User: How does a binder grip a mostly helical site where greasy and aromatic side chains, which favor burial, lie beside charged groups that favor water? My target is the HTH-type transcriptional regulator GlvR from Thomasclavelia ramosa.

Target: MLINQLDDEIIKNLSQSELYILHYVYDHPDEVIDMSIQELAKAVAFSSATILRFCKKLNFSGFAEFKFALKQQNKEIANLKKPISSMDSITSLYDDID

Starting 84-residue minibinder: QPFIEAKSIEEAIEEAVRNPGKAVLLSGEKDSSGNAVSFGLERKKDKLVILIFNANKNIKVEEIEGDDEELKRRAEEILRRALQ

Predicted structure:
């Protein structure tokens, strides 16, 4: 389940509040994975209902599923940002050879 | 509301540089293929974080550093490149 690639219909139909929530999530990736829906709602100054609506618009069943997907994505991003000595595990080695 | 809405690339950059700590959102843009693009900009001291939400592409996070003029110059390059 991917949250790092959104189709045209999703991006076109995000409300400004939902776009802000998406911005906040990507600006605070390590913090959001440890938040409850109430904590995130407070942090973005919207209701938990708004957070739930955001998750469902991105095709998740709710906040727990959204957080699980974000946590998995953050692990992938963190692995790609590691120092050169950590780059042996995936195809990024081909970019370095050239 | 907890963010600033911008109506153009120039406005988004100016507002972000002028208002540290406040997210600036720019929506309604399209790239050269007609795909929807939205941006989020937020300045944190001498860093500017730029989020690029381009349809059917991976979400990109760019961080740039500099004084006001360097941030504005580099941010414009990044945003306009995303629309190419």
């Amino acid at each position: 389940m991917l949250i790092n690639q959104l189709d045209d219909e999703i991006i076109k139909n995000l409300s400004q509040s939902e776009l802000y929530i998406l911005h906040y999530v990507y600006d605070h990736p390590d913090e959001v994975i440890d938040m409850s829906i109430q904590e995130l709602a407070k942090a973005v100054a919207f209701s938990s209902a708004t957070i739930l609506r955001f998750c469902k618009k991105l095709n998740f069943s709710g906040f727990a599923e959204f957080k699980f997907a974000l946590k998995q994505q953050n692990k992938e991003i963190a692995n790609l940002k590691k120092p050169i000595s950590s780059m042996d595990s995936i195809t990024s080695l081909y970019d370095d050879i050239d | 509301q907890p963010f600033i809405e911008a109506k153009s690339i120039e406005e988004a950059i100016e507002e972000a540089v002028r208002n540290p700590g406040k997210a600036v959102l720019l929506s309604g843009e399209k790239d050269s293929s007609g795909n929807a693009v939205s941006f989020g900009l937020e300045r944190k001291k001498d860093k500017l974080v730029i989020l690029i939400f381009n349809a059917n592409k991976n979400i990109k996070v760019e961080e740039i550093e500099g004084d006001d003029e360097e941030l504005k110059r580099r941010a414009e390059e990044i945003l306009r490149r995303a629309l190419q």

Expert: It has to cover the nonpolar surface while leaving polar groups a partner or access to water. All structures and binding effects here are computed, not measured, and may be mistaken.

User: Binder A36, on strand 4, touches target I11 and hydrogen-bonds through its backbone to target D8. Would A36->G bind any differently?

Expert: No, essentially no differently, as predicted. Glycine keeps the hydrogen bond but loses the I11 contact. The backbone of binder G34 gains a bond to target K12, perhaps compensating, though binder K30 also nears that like charge. The start remains the running best.

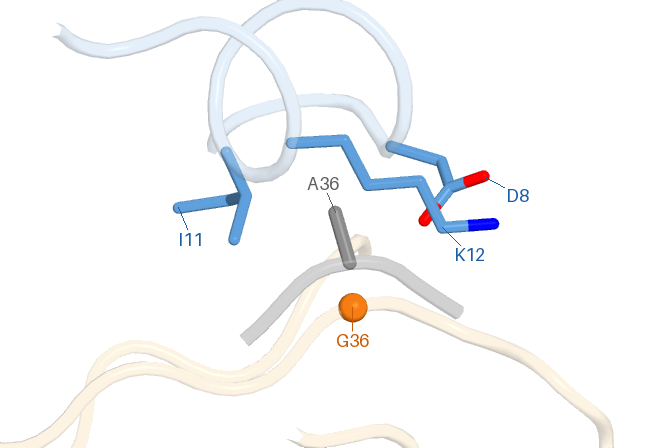
A36->G near target D8, I11 and K12, with the old side chain gray, the new orange and target residues blue. Throughout, dashed lines are the polar contacts of just the one model drawn; the text counts only contacts that most of the models share.

User: Binder L25, on strand 2, rests against target L19, Y20 and H23. With L25->F, would binding get stronger?

Expert: No, it is predicted to weaken greatly. No reliable pose emerges; the ring may be too bulky here.

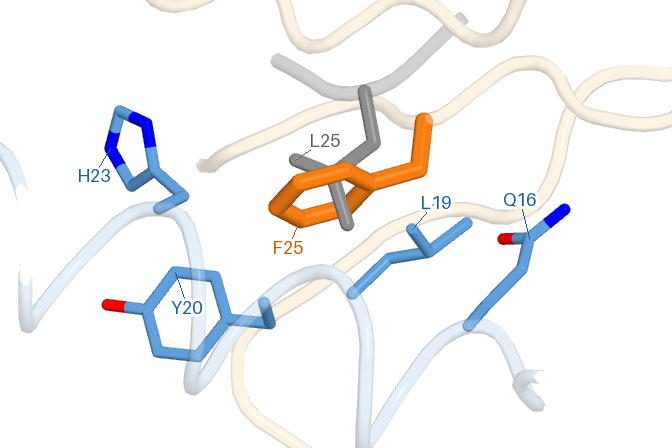
L25->F near target Q16, L19, Y20 and H23.

User: Binder loop residue A23 touches target Y20 and H23. Does A23->K strengthen or weaken the complex?

Expert: It weakens the modelled complex. Lysine keeps Y20, loses H23 and forms a salt bridge with target D27. Binder K44 loses its own bridge to D27, and binder E42 its bond to H23, so the new pairing probably displaces more than it adds.

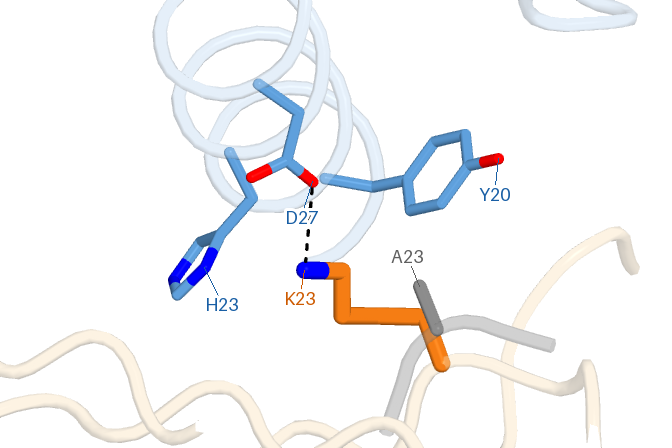
A23->K near target Y20, H23 and D27.

User: Back at the binder leucine against target L19, Y20 and H23, would L25->Y be a step backward?

Expert: Yes, predicted binding worsens sharply, with no dependable pose. Tyrosine likely shares phenylalanine's trouble fitting.

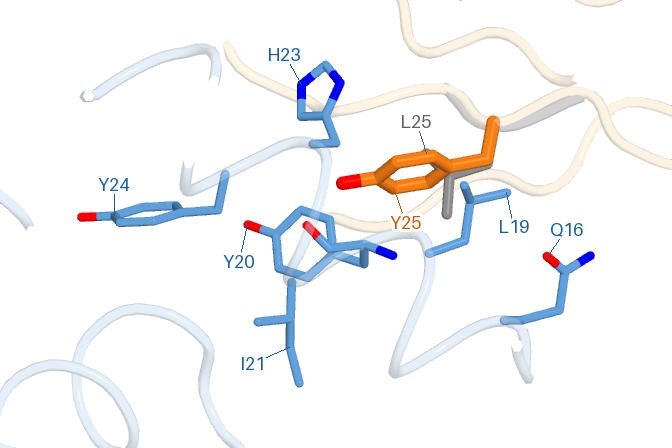
L25->Y, laid onto the earlier pose, near target L19, Y20, H23 and Y24.

User: Binder F53, on strand 5, lies against target L19 and L22. Is F53->E neutral?

Expert: No, it is predicted to be highly detrimental, and the binder's placement becomes uncertain. Burying a carboxylate against leucines is probably costly.

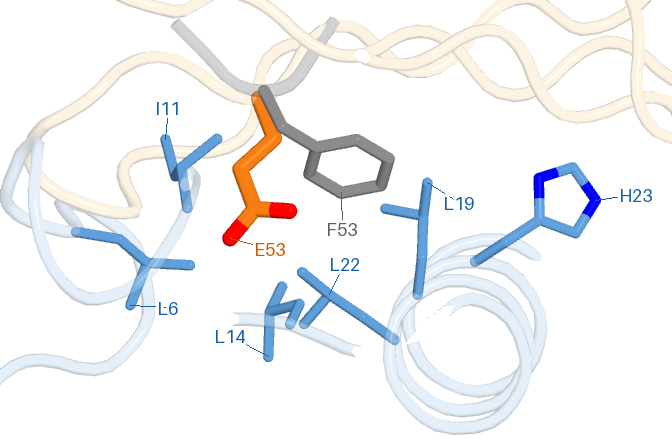
F53->E, laid onto the earlier pose, near target L19 and L22.

User: Binder loop residue N56 pairs backbone to backbone with target L6. True or false: N56->L changes binding very little.

Expert: False; computed binding deteriorates. The backbone bond survives, so the contacts don't explain it. Asparagine may suit the loop's shape better.

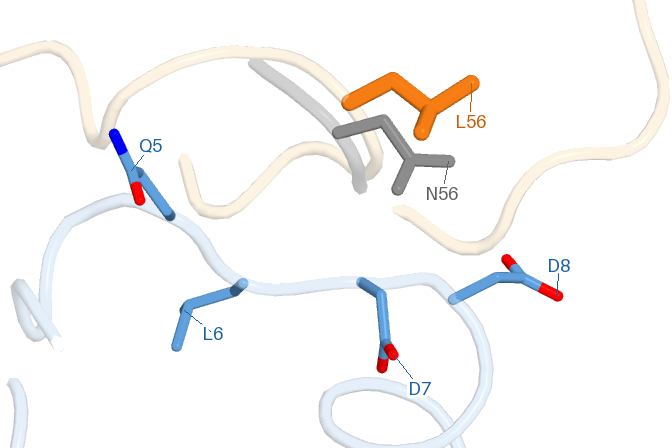
N56->L near target Q5, L6, D7 and D8.

User: Would A36->K, replacing the alanine against target D8 and I11, bind any differently from the running best?

Expert: Yes, far more weakly by prediction, with no trustworthy pose. Lysine may lack room, or be repelled by target K12.

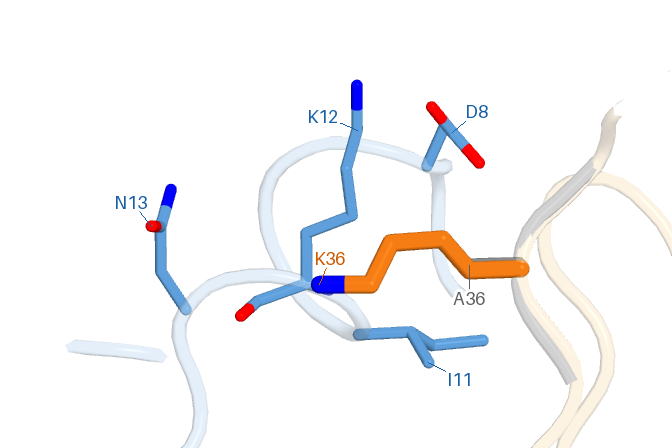
A36->K, laid onto the earlier pose, near target D8, I11 and K12.

User: Binder E42, on strand 4, hydrogen-bonds to target H23 but sits near the like charge of target D27. Would E42->M make binding stronger?

Expert: No, it is expected to weaken severely, and the pose is unresolved. Losing the hydrogen bond plausibly outweighs any relief from repulsion.

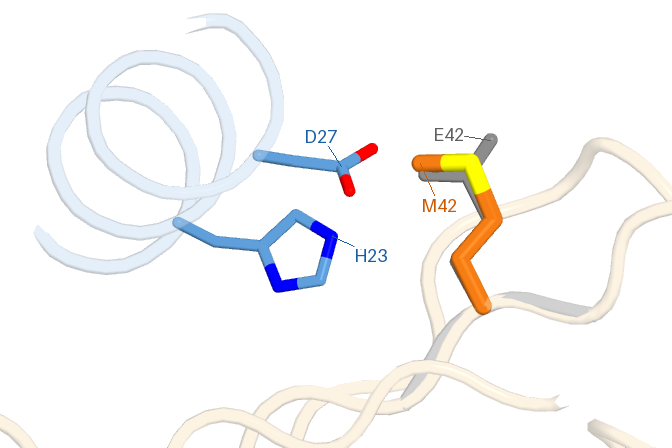
E42->M, laid onto the earlier pose, near target H23 and D27.

User: Does E42->L, replacing that same partner of target H23, strengthen or weaken the complex?

Expert: It greatly weakens the predicted complex, again leaving no clear pose. Both nonpolar replacements suggest that this histidine needs a polar partner.

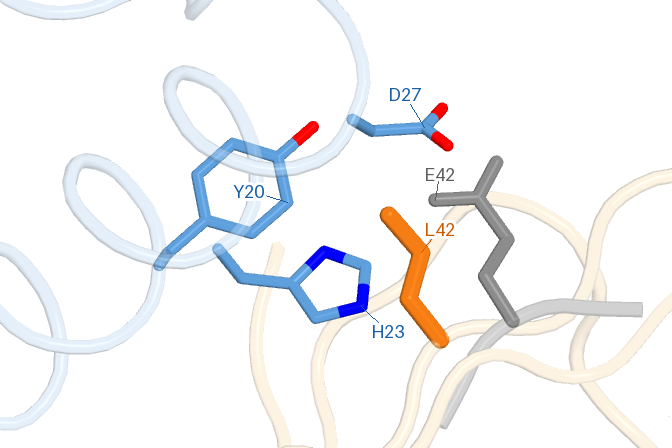
E42->L near target Y20, H23 and D27.

User: Would F53->H, changing the ring against target L19 and L22, be a step backward?

Expert: Yes, modelled binding worsens, though less than with glutamate. Histidine touches target L22 and Y26 but loses L19, while binder L25 trades target H23 for Q16. A smaller, more polar ring probably preserves only part of the hydrophobic packing.

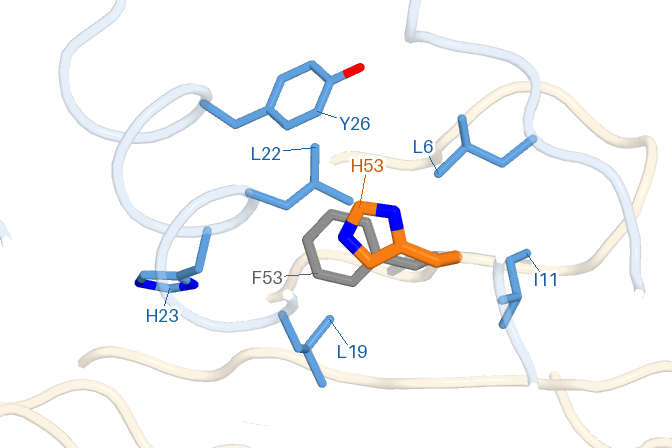
F53->H near target L19, L22 and Y26.

User: Binder E62, on strand 6, has no steady target contact. Is E62->K neutral?

Expert: No, it is predicted to be beneficial. Lysine lies against target D95, forms a salt bridge with it and hydrogen-bonds to its backbone. The reversed charge likely suits this acidic stretch. This variant becomes the running best, and the mutation is carried forward.

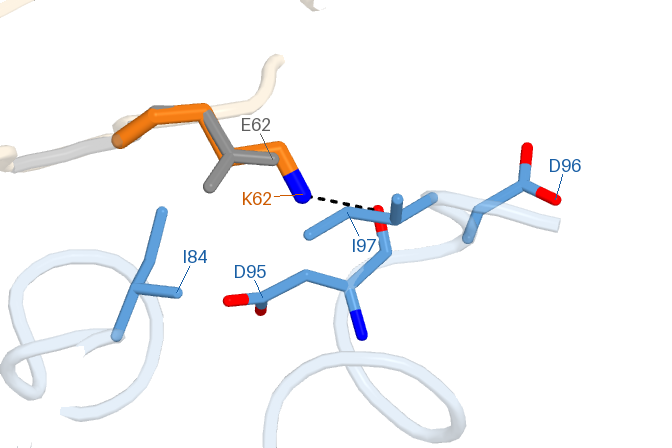
E62->K, with the old binder laid onto the new pose, near target D95, D96 and I97.

User: True or false: L25->W, replacing the leucine against target L19, Y20 and H23, changes binding very little.

Expert: False; predicted binding deteriorates badly, without a credible pose. All three aromatics tried point to a space that fits leucine but not a large, rigid ring.

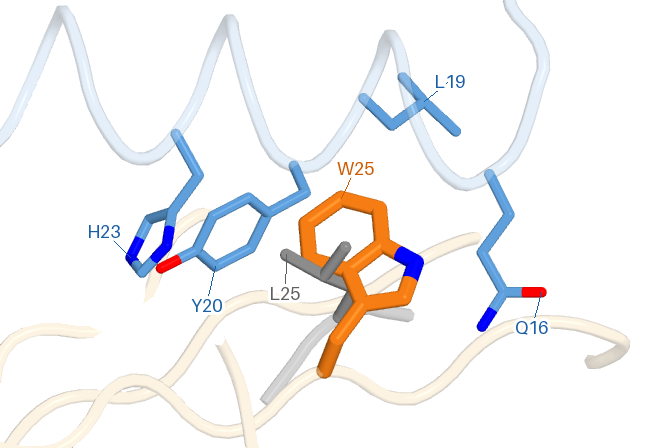
L25->W near target Q16, L19, Y20 and H23.

User: Binder loop residue A55 touches target D8. Would A55->S bind any differently?

Expert: Yes, more weakly in the model. Serine keeps the contact and adds a hydrogen bond to D8, while binder K62 loses its packing against target D95. The new bond may not repay the cost of stripping water from both partners.

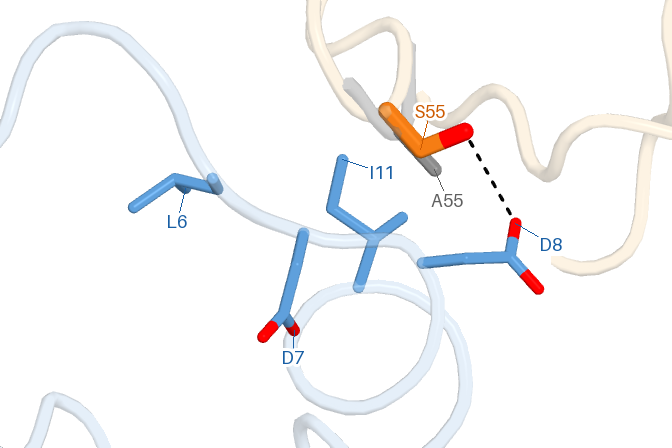
A55->S near target L6, D7, D8 and I11.

User: Binder loop residue I59 touches target N4, L6 and Y26, and pairs with N4's backbone. With I59->V, would binding get stronger?

Expert: No, predicted binding stays about the same. Valine loses L6 but retains the backbone pairing and the N4 and Y26 contacts, which apparently suffice. The running best keeps isoleucine.

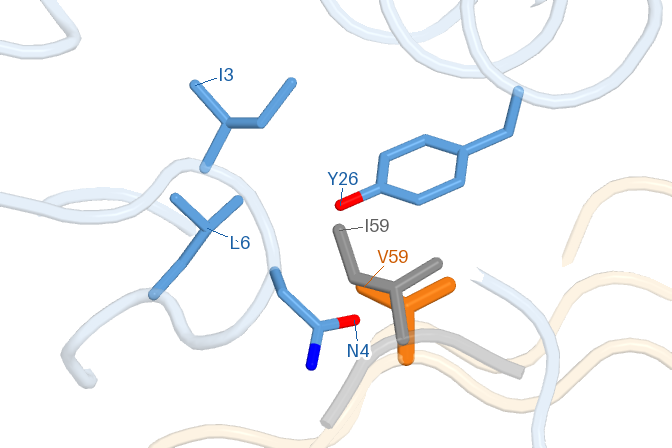
I59->V near target N4, L6 and Y26.

User: Binder R81, on helix 2, touches target I97 and hydrogen-bonds to its backbone. Does R81->Y strengthen or weaken the complex?

Expert: It does neither, by prediction. Tyrosine meets target Y94 instead, and binder I78 reaches target L93, perhaps an even trade. Arginine stays.

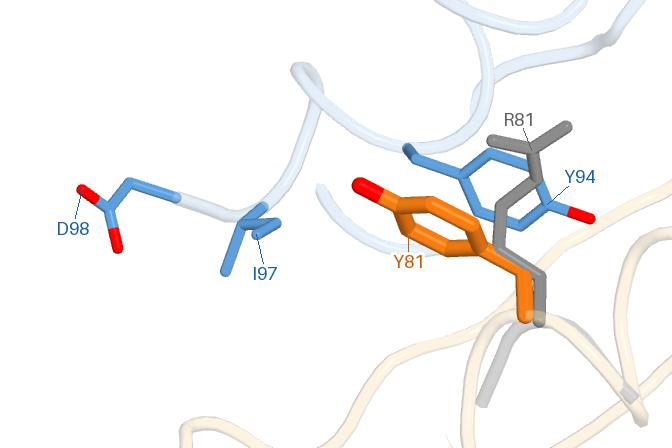
R81->Y near target Y94, I97 and D98.

User: Would A36->P be a step backward, given the alanine's backbone bond to target D8 and contact with target I11?

Expert: Yes, computed binding worsens greatly. Proline touches target D8, I11 and K12, but the hydrogen bond disappears. Its lack of a backbone NH is a likely cause, since glycine keeps that bond and is tolerated.

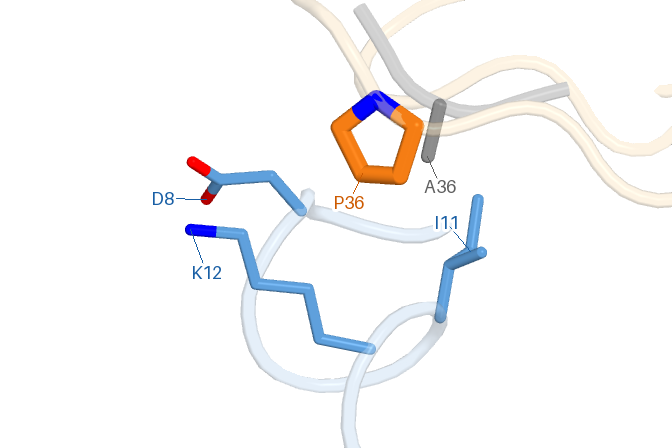
A36->P near target D8, I11 and K12.

User: Binder loop residue N58 hydrogen-bonds to target Q5. Is N58->P neutral?

Expert: No, the prediction is beneficial. Proline only grazes target N4 and Q5, but the backbone of binder N56 gains a bond to Q5. Proline may hold the loop in a shape suited to backbone pairing. This variant becomes the running best.

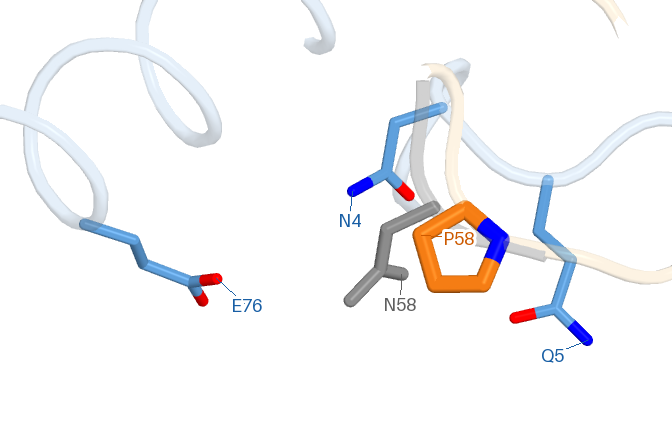
N58->P near target N4, Q5 and E76.

User: Which design is best overall?

Expert: The one carrying E62->K and N58->P, which has a confidently modelled interface and is predicted to bind far better than the start.

Final sequence: QPFIEAKSIEEAIEEAVRNPGKAVLLSGEKDSSGNAVSFGLERKKDKLVILIFNANKPIKVKEIEGDDEELKRRAEEILRRALQ

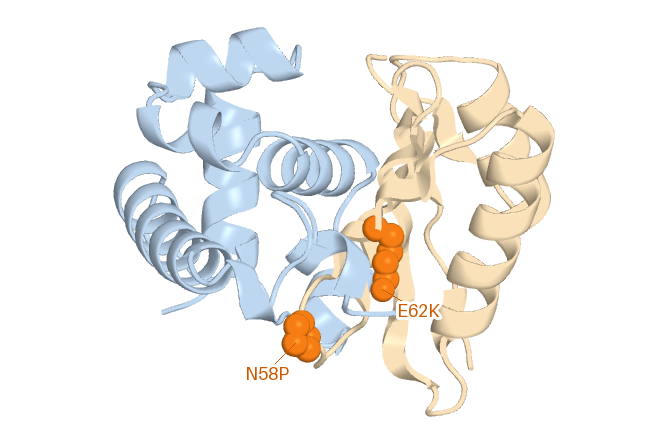
The final complex, with the target pale blue, the binder pale orange and the side chains changed by E62->K and N58->P as orange spheres.

User: What does this target want from a binder?

Expert: The predictions favor closely fitted nonpolar side chains over target L19, Y20, L22 and H23: leucine at binder position 25 and phenylalanine at 53. Binder P2, F3 and L51 add packing, though no mutation tests them. Alongside, binder E42 partners target H23 and binder K44 partners target D27, an arrangement that alanine at binder position 23 leaves intact.

Along target N4 to D8, the models favor backbone hydrogen bonds, with alanine or glycine at binder position 36, alanine at 55, asparagine at 56, proline at 58 and isoleucine or valine at 59. They also favor lysine over glutamate at 62, although its bridge to target D95 is not among the final model's steady contacts, so that explanation is tentative.

On the binder, the predictions argue against aromatics at 25, polar or charged residues at 53, nonpolar replacements at 42, lysine at 23 or 36, proline at 36, serine at 55 and leucine at 56.